Researcher: A methionine on one of the target's helices lies in a hydrophobic patch beside a strand open to pairing. The target is an Asp23/Gls24 family protein from Anaerococcus, and the design is a 78-residue minibinder.

Target sequence: MANNFRNGQVRIANEILDQLAIRASEEINGVHTPQANDNKLNISQNGPKSTVSQVDGKLHVNLIVNLDKNVNVKKTVKDIQENVVRVIESMTGLRVSRVNVDVPKLVF

Starting binder: GMSKRETLRELARLMRRIIALAGRLADVPPGSREARRLRRRIRRAIERFLSLGMKPSPMEVENKKGRVVTVLFRRPGQ

In silico complex, binder last:
């Protein structure tokens, strides 16, 4: 049950939704984005990560992001959550009921 | 270059366009002239979508008549 179109629907692969959540989080100032020339291990450890699941017809987004040490963490997390909701709902028509944001470290 | 906000808006526009085109494709006979035209339009939109940094992935579109088309988001030669 992806989109609730009248007499139709769209089923979007979780990988696309994961990528969109990541891109939406990266739009917020202070979210650490790995450089293109980082090795594969550093890219997997340092960049934003997303797992999107569907629960009761709504989307749950779990993000892991590193933030720059000088940001207001609470405000930045709120900005991430709001932007992820707006981007995913506008693109998919699906409702997002939860955006969890884990911040395991601040990057100097 | 486009800002990150502009890029996300373009990605959303392209996704909606691909969904609409795929829905139309599901209703035309395979191998028809219109099917070939729709496939070319979808391919161009997918190429632009991926050029904005998205990784390949499949998507299914079911139109209002219940017909389903699978769209493969991939670059040529992958």
């Amino acid at each position: 049950m992806a989109n609730n179109f009248r007499n139709g629907q769209v089923r979007i692969a979780n990988e696309i939704l994961d990528q969109l959540a990541i891109r939406a989080s990266e739009e917020i100032n202070g979210v650490h984005t790995p450089q293109a020339n980082d090795n594969k291990l550093n890219i997997s450890q340092n960049g934003p990560k997303s797992t999107v699941s569907q629960v009761d017809g709504k989307l749950h987004v779990n993000l892991i992001v590193n933030l720059d040490k000088n940001v207001n963490v609470k405000k930045t997390v709120k900005d991430i959550q709001e932007n992820v909701v707006r981007v995913i709902e506008s693109m998919t028509g699906l409702r997002v009921s939860r955006v969890n944001v884990d911040v395991p470290k601040l990057v100097f | 270059g486009m800002s990150k906000r502009e890029t996300l808006r373009e990605l959303a526009r392209l996704m909606r366009r691909i969904i609409a085109l795929a829905g139309r494709l599901a209703d035309v006979p395979p191998g028809s002239r219109e099917a070939r035209r729709l496939r070319r339009r979808i391919r161009r939109a997918i190429e632009r979508f991926l050029s904005l940094g998205m990784k390949p992935s499949p998507m299914e579109v079911e139109n209002k008549k219940g017909r389903v088309v699978t769209v493969l988001f991939r670059r040529p030669g992958q």

How do they meet?

Modeller: Every structure and binding outcome here is computed, not measured. The binder's first helix lays L8, A12, M15 and I19 against the target, with A12 and M15 on that methionine, M91. A binder loop crosses target Q19 and L20, and the following strand pairs with target Q9 and R11.

Researcher: The first step is I19Y/K64Y. Binder I19 rests against target V10, while K64, in a loop, grazes target G8. What happens?

Modeller: The pair underperforms the starting design in silico, and no reliable bound arrangement emerges. Tyrosine may be too bulky at position 19, but the two substitutions cannot be judged separately.

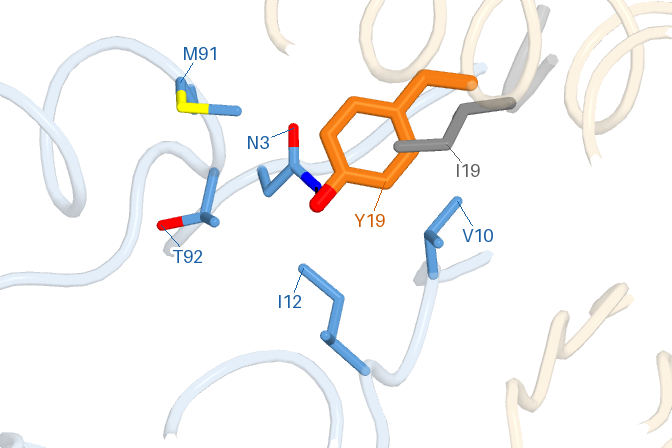
I19Y near target N3, V10, I12, M91 and T92, with the old side chain gray, the new one orange and target residues blue. These views use one predicted model apiece and draw its polar contacts as dashes; the text follows the consensus of the predictions, so the two can differ.

Researcher: What about L52T? This leucine in the binder's second helix hydrogen-bonds through its backbone to target R23.

Modeller: Predicted binding is reduced, and the binder's placement becomes uncertain. Threonine branches close to the backbone and suits helices less well, so it might disturb the geometry of that bond.

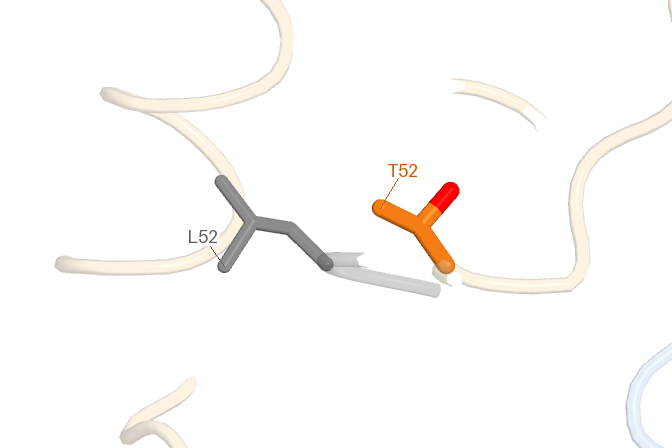
L52T, with no target residue near enough to be drawn.

Researcher: L11E changes a first-helix leucine that only brushes target R23 and M91.

Modeller: It is predicted to weaken binding, leaving no well-defined complex. Although glutamate could pair with arginine, a charge beside the hydrophobic patch probably costs more than it returns.

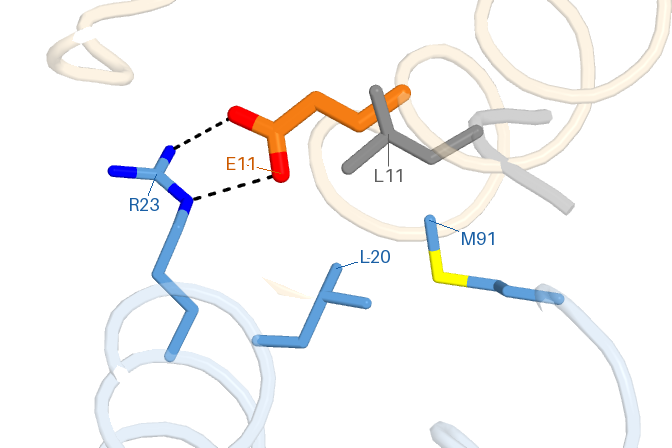
L11E beside target L20, R23 and M91.

Researcher: And E62T? Binder E62, on the first strand, pairs backbone to backbone with target Q9 and also leans on it.

Modeller: Predicted binding is essentially unchanged, so E62 stays. Threonine loses the packing but keeps the hydrogen bond, suggesting that the backbone matters most here.

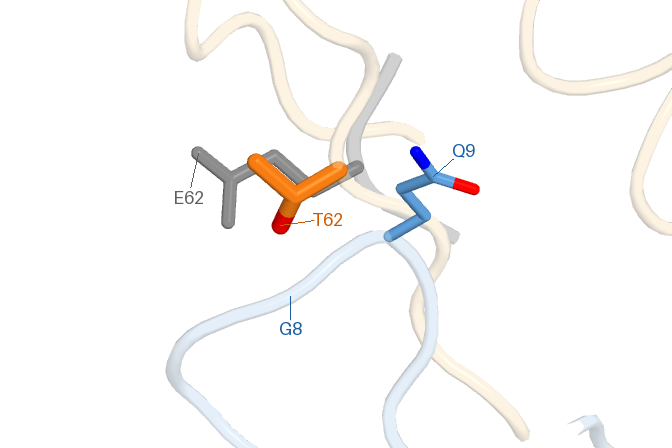
E62T beside target G8 and Q9.

Researcher: M54Q alters the binder loop where methionine lies against target Q19 and L20.

Modeller: Predicted affinity falls, and the binder has no dependable position. Glutamine has a similar length but a polar end, which likely makes it a poor partner for target L20.

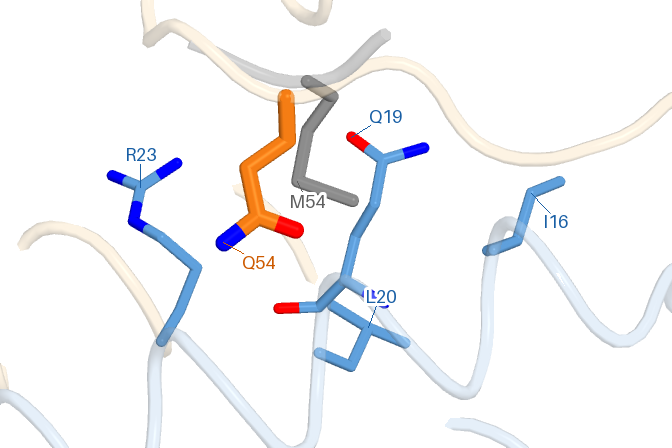
M54Q overlaid on the earlier design's pose, with target I16, Q19, L20 and R23.

Researcher: How does I19E/K64R fare? It replaces the isoleucine on target V10 and the lysine near target G8.

Modeller: The predicted effect is negative, with no convincing docking. Putting a charge against valine seems the harsher change, since arginine preserves lysine's charge, but neither substitution is isolated.

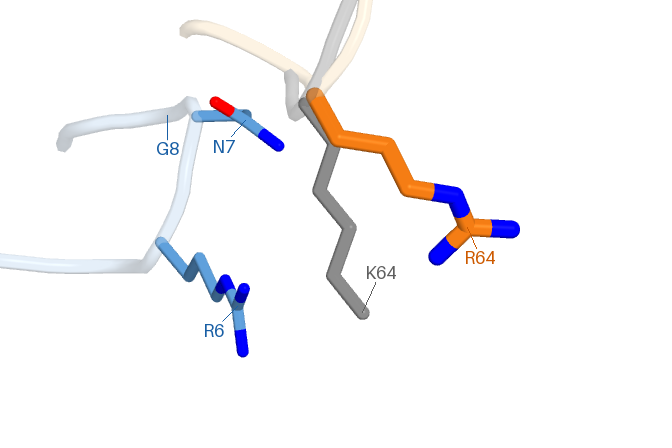
K64R overlaid on the earlier design's pose, with target R6, N7 and G8.

Researcher: Next is K4N/K55H. Binder K4, in the first helix, contacts target E27 and hydrogen-bonds to the backbone of E26. Loop residue K55 meets target Q19 through packing and a backbone hydrogen bond.

Modeller: This step underperforms in silico, so the starting design remains the running best. The new contacts cannot be assigned reliably. Losing a positive charge near two glutamates may contribute, as may the altered loop.

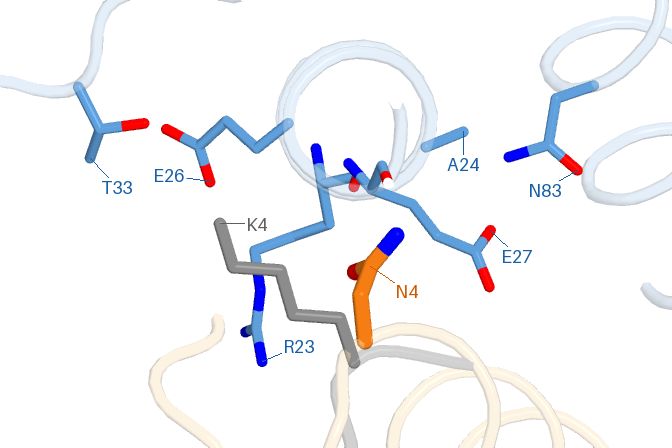
K4N overlaid on the earlier design's pose, with target R23, A24, E26, E27, T33 and N83.

Researcher: G23F replaces a glycine in the binder's first helix that has no consistent contact with the target.

Modeller: Predicted affinity rises sharply, and this becomes the running best. F23 reaches target N4, N7, G8 and V10, while binder K64 gains a hydrogen bond to the backbone of target R6. The benefit could come from added packing, from steadying the helix by removing a flexible glycine, or both.

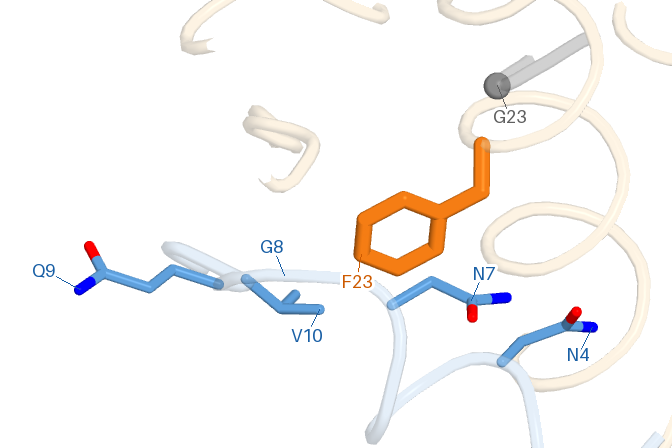
G23F among target N4, N7, G8, Q9 and V10.

Researcher: On that background comes I46V/K55P. Binder I46, in the second helix, makes no lasting target contact, and K55 sits on target Q19.

Modeller: The pair outperforms the running best by a wide margin in silico, and both substitutions carry forward. P55 lies against target E15, I16 and Q19, and the backbone of binder G53 gains a hydrogen bond to target R23, although binder M15 leaves target I16. Proline plausibly holds the loop in a useful shape. V46 still stays off the target, but an effect through the fold cannot be excluded.

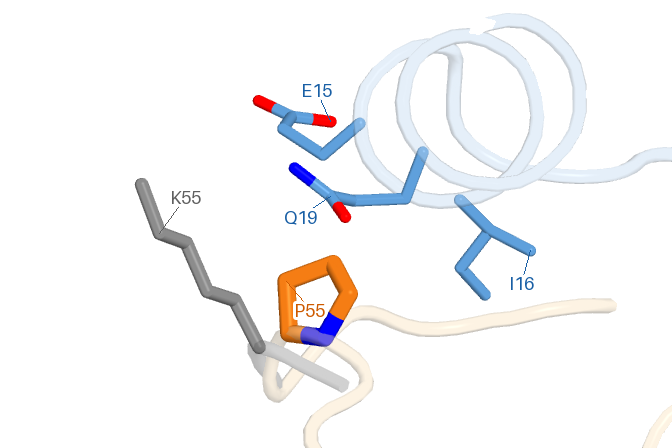
K55P beside target E15, I16 and Q19.

Researcher: What of N63D, on the binder's first strand? The asparagine only skims target N7 and G8.

Modeller: Predicted binding is greatly reduced. Aspartate skims the same residues, and binder I19 even gains contact with target F5, so the contacts do not explain the loss. The new charge may be unwelcome there.

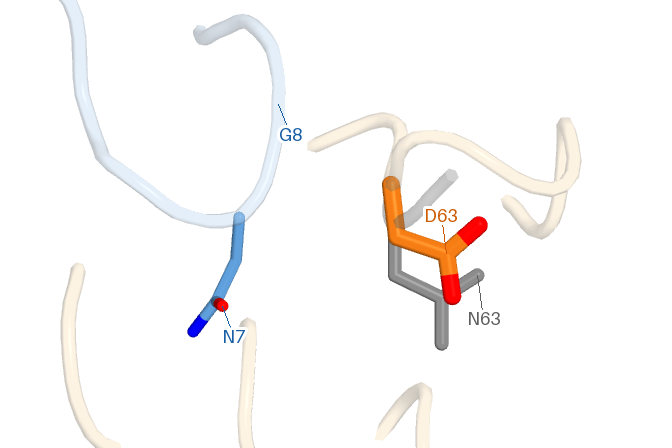
N63D beside target N7 and G8.

Researcher: M54F changes the loop methionine, which now touches target I16, Q19, L20 and R23.

Modeller: The predicted effect is strongly negative. Phenylalanine meets the same residues, but its neighbours shift. Binder L11 loses target R23 and P55 loses target E15, while binder M15 gains target I16 and binder R16 hydrogen-bonds to the backbone of target S90. A rigid ring may fit less comfortably than a flexible chain.

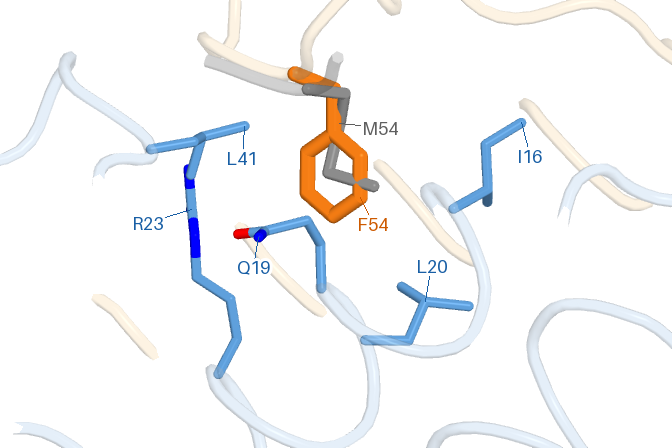
M54F among target I16, Q19, L20, R23 and L41.

Researcher: T7I/M54A replaces that same methionine along with a first-helix threonine in slight contact with target R23.

Modeller: Predicted affinity falls steeply, and no trustworthy complex appears. Alanine probably leaves empty the space that methionine fills, though T7I may share the responsibility.

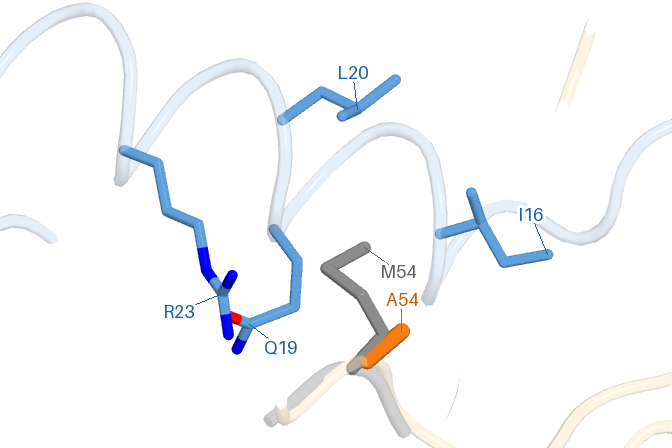
M54A beside target I16, Q19, L20 and R23.

Researcher: S57G removes a side chain on the binder's first strand that rests on target I16.

Modeller: It is predicted to strengthen binding and joins the running best. Glycine itself only brushes target A13 and I16, but binder F49 now reaches I16, and binder M15 reaches target I12. Removing the serine may let these hydrophobic surfaces settle closer together.

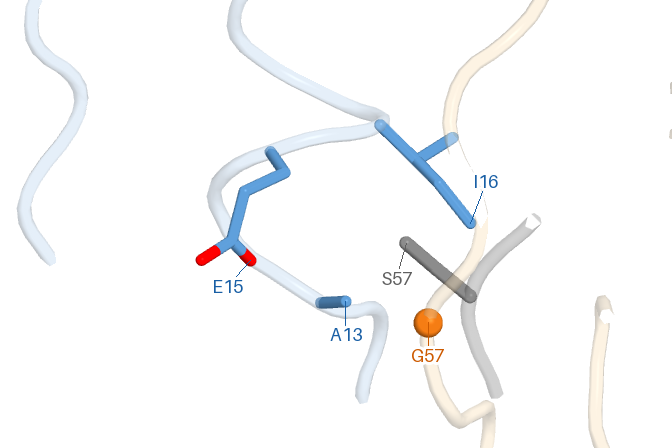
S57G beside target A13, E15 and I16.

Researcher: And M54Y, with the methionine still against target I16, Q19, L20 and R23?

Modeller: That underperforms heavily in silico. Tyrosine adds a hydrogen bond to the backbone of target Q19 but gives up I16. Binder F23 gains target F5, yet binder L11, M15 and R16 lose target R23, I12 and M91, respectively. As with phenylalanine, the ring seems to unsettle the surrounding interface.

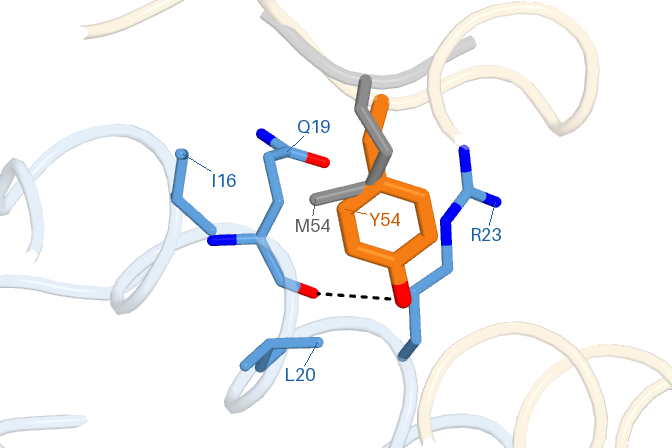
M54Y beside target I16, Q19, L20 and R23.

Researcher: F23V swaps out the binder phenylalanine that now covers target N7, G8 and V10.

Modeller: The predicted effect is about neutral, and F23 is retained. Valine makes no persistent target contact, and binder K64 loses its packing on target N7. The ring's contacts therefore look dispensable in this background, and the earlier gain may owe more to replacing glycine.

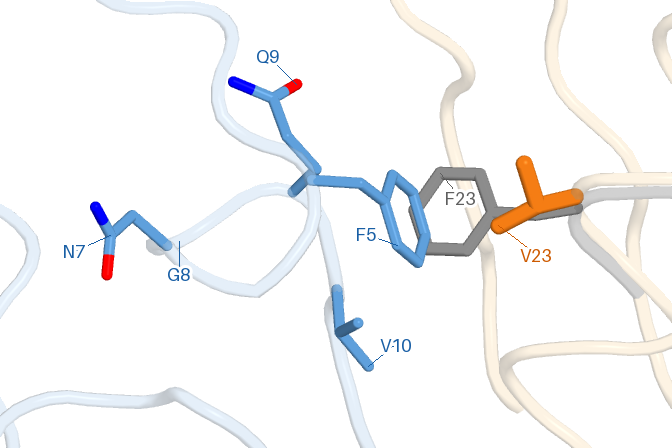
F23V near target F5, N7, G8, Q9 and V10.

Researcher: E60Y changes a binder strand residue that has both backbone pairing and a salt bridge with target R11.

Modeller: Predicted affinity holds roughly level, so the running best keeps E60. Tyrosine preserves the backbone bond and lies against R11. Either that packing makes up for the salt bridge, or the side chain matters little.

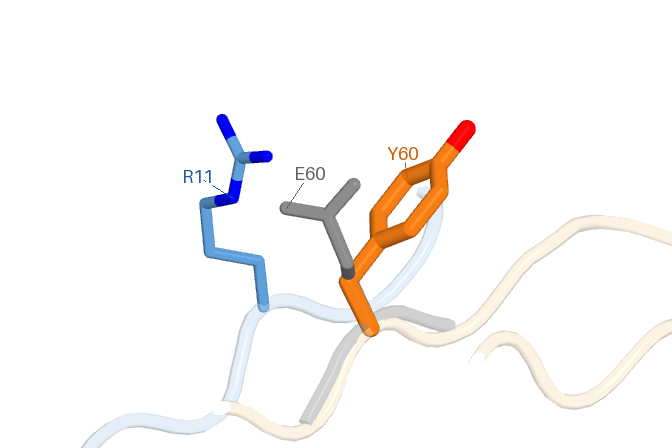
E60Y beside target R11.

Researcher: Which design is best overall?

Modeller: The one carrying G23F/I46V/K55P/S57G. It far outperforms the starting design in silico, and its interface is predicted with confidence.

Final binder: GMSKRETLRELARLMRRIIALAFRLADVPPGSREARRLRRRIRRAVERFLSLGMPPGPMEVENKKGRVVTVLFRRPGQ

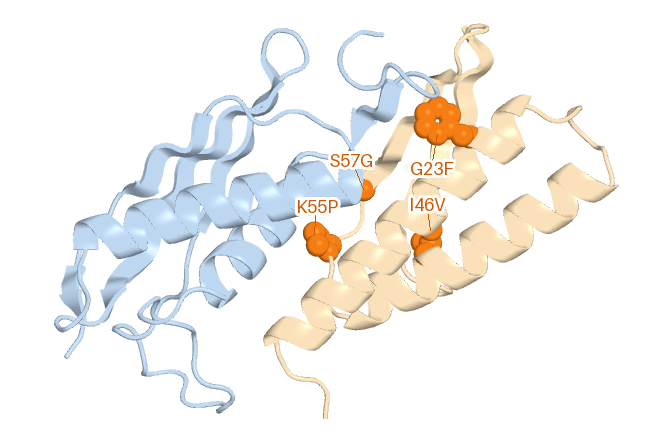
The whole final complex, with the target pale blue, the binder pale orange and side chains that differ from the start as orange spheres.

Researcher: So what does this target want from a binder?

Modeller: The predictions favor a largely hydrophobic helix face, with binder L8, L11, A12, M15 and I19 covering a surface that includes target V10, I12, R23, V87 and M91. They disfavor glutamate at binder position 11. Isoleucine is the safer choice at 19, though its replacements appear only in pairs. At 23, phenylalanine or valine serves, and glycine looks best avoided.

Against target I16, Q19, L20 and R23, they favor flexible, hydrophobic methionine at binder position 54 over a polar side chain, an aromatic ring and probably alanine. Around it, they prefer leucine to threonine at 52, proline at 55 (seen only together with V46) and glycine at 57, which appears to leave room for binder F49.

Along the strand, they favor backbone pairing of binder P58, E60 and E62 with target A13, R11 and Q9. Binder positions 60 and 62 tolerate tyrosine and threonine, respectively, with that pairing intact. At 63, the predictions favor keeping asparagine and avoiding aspartate, however light its contact with the target appears.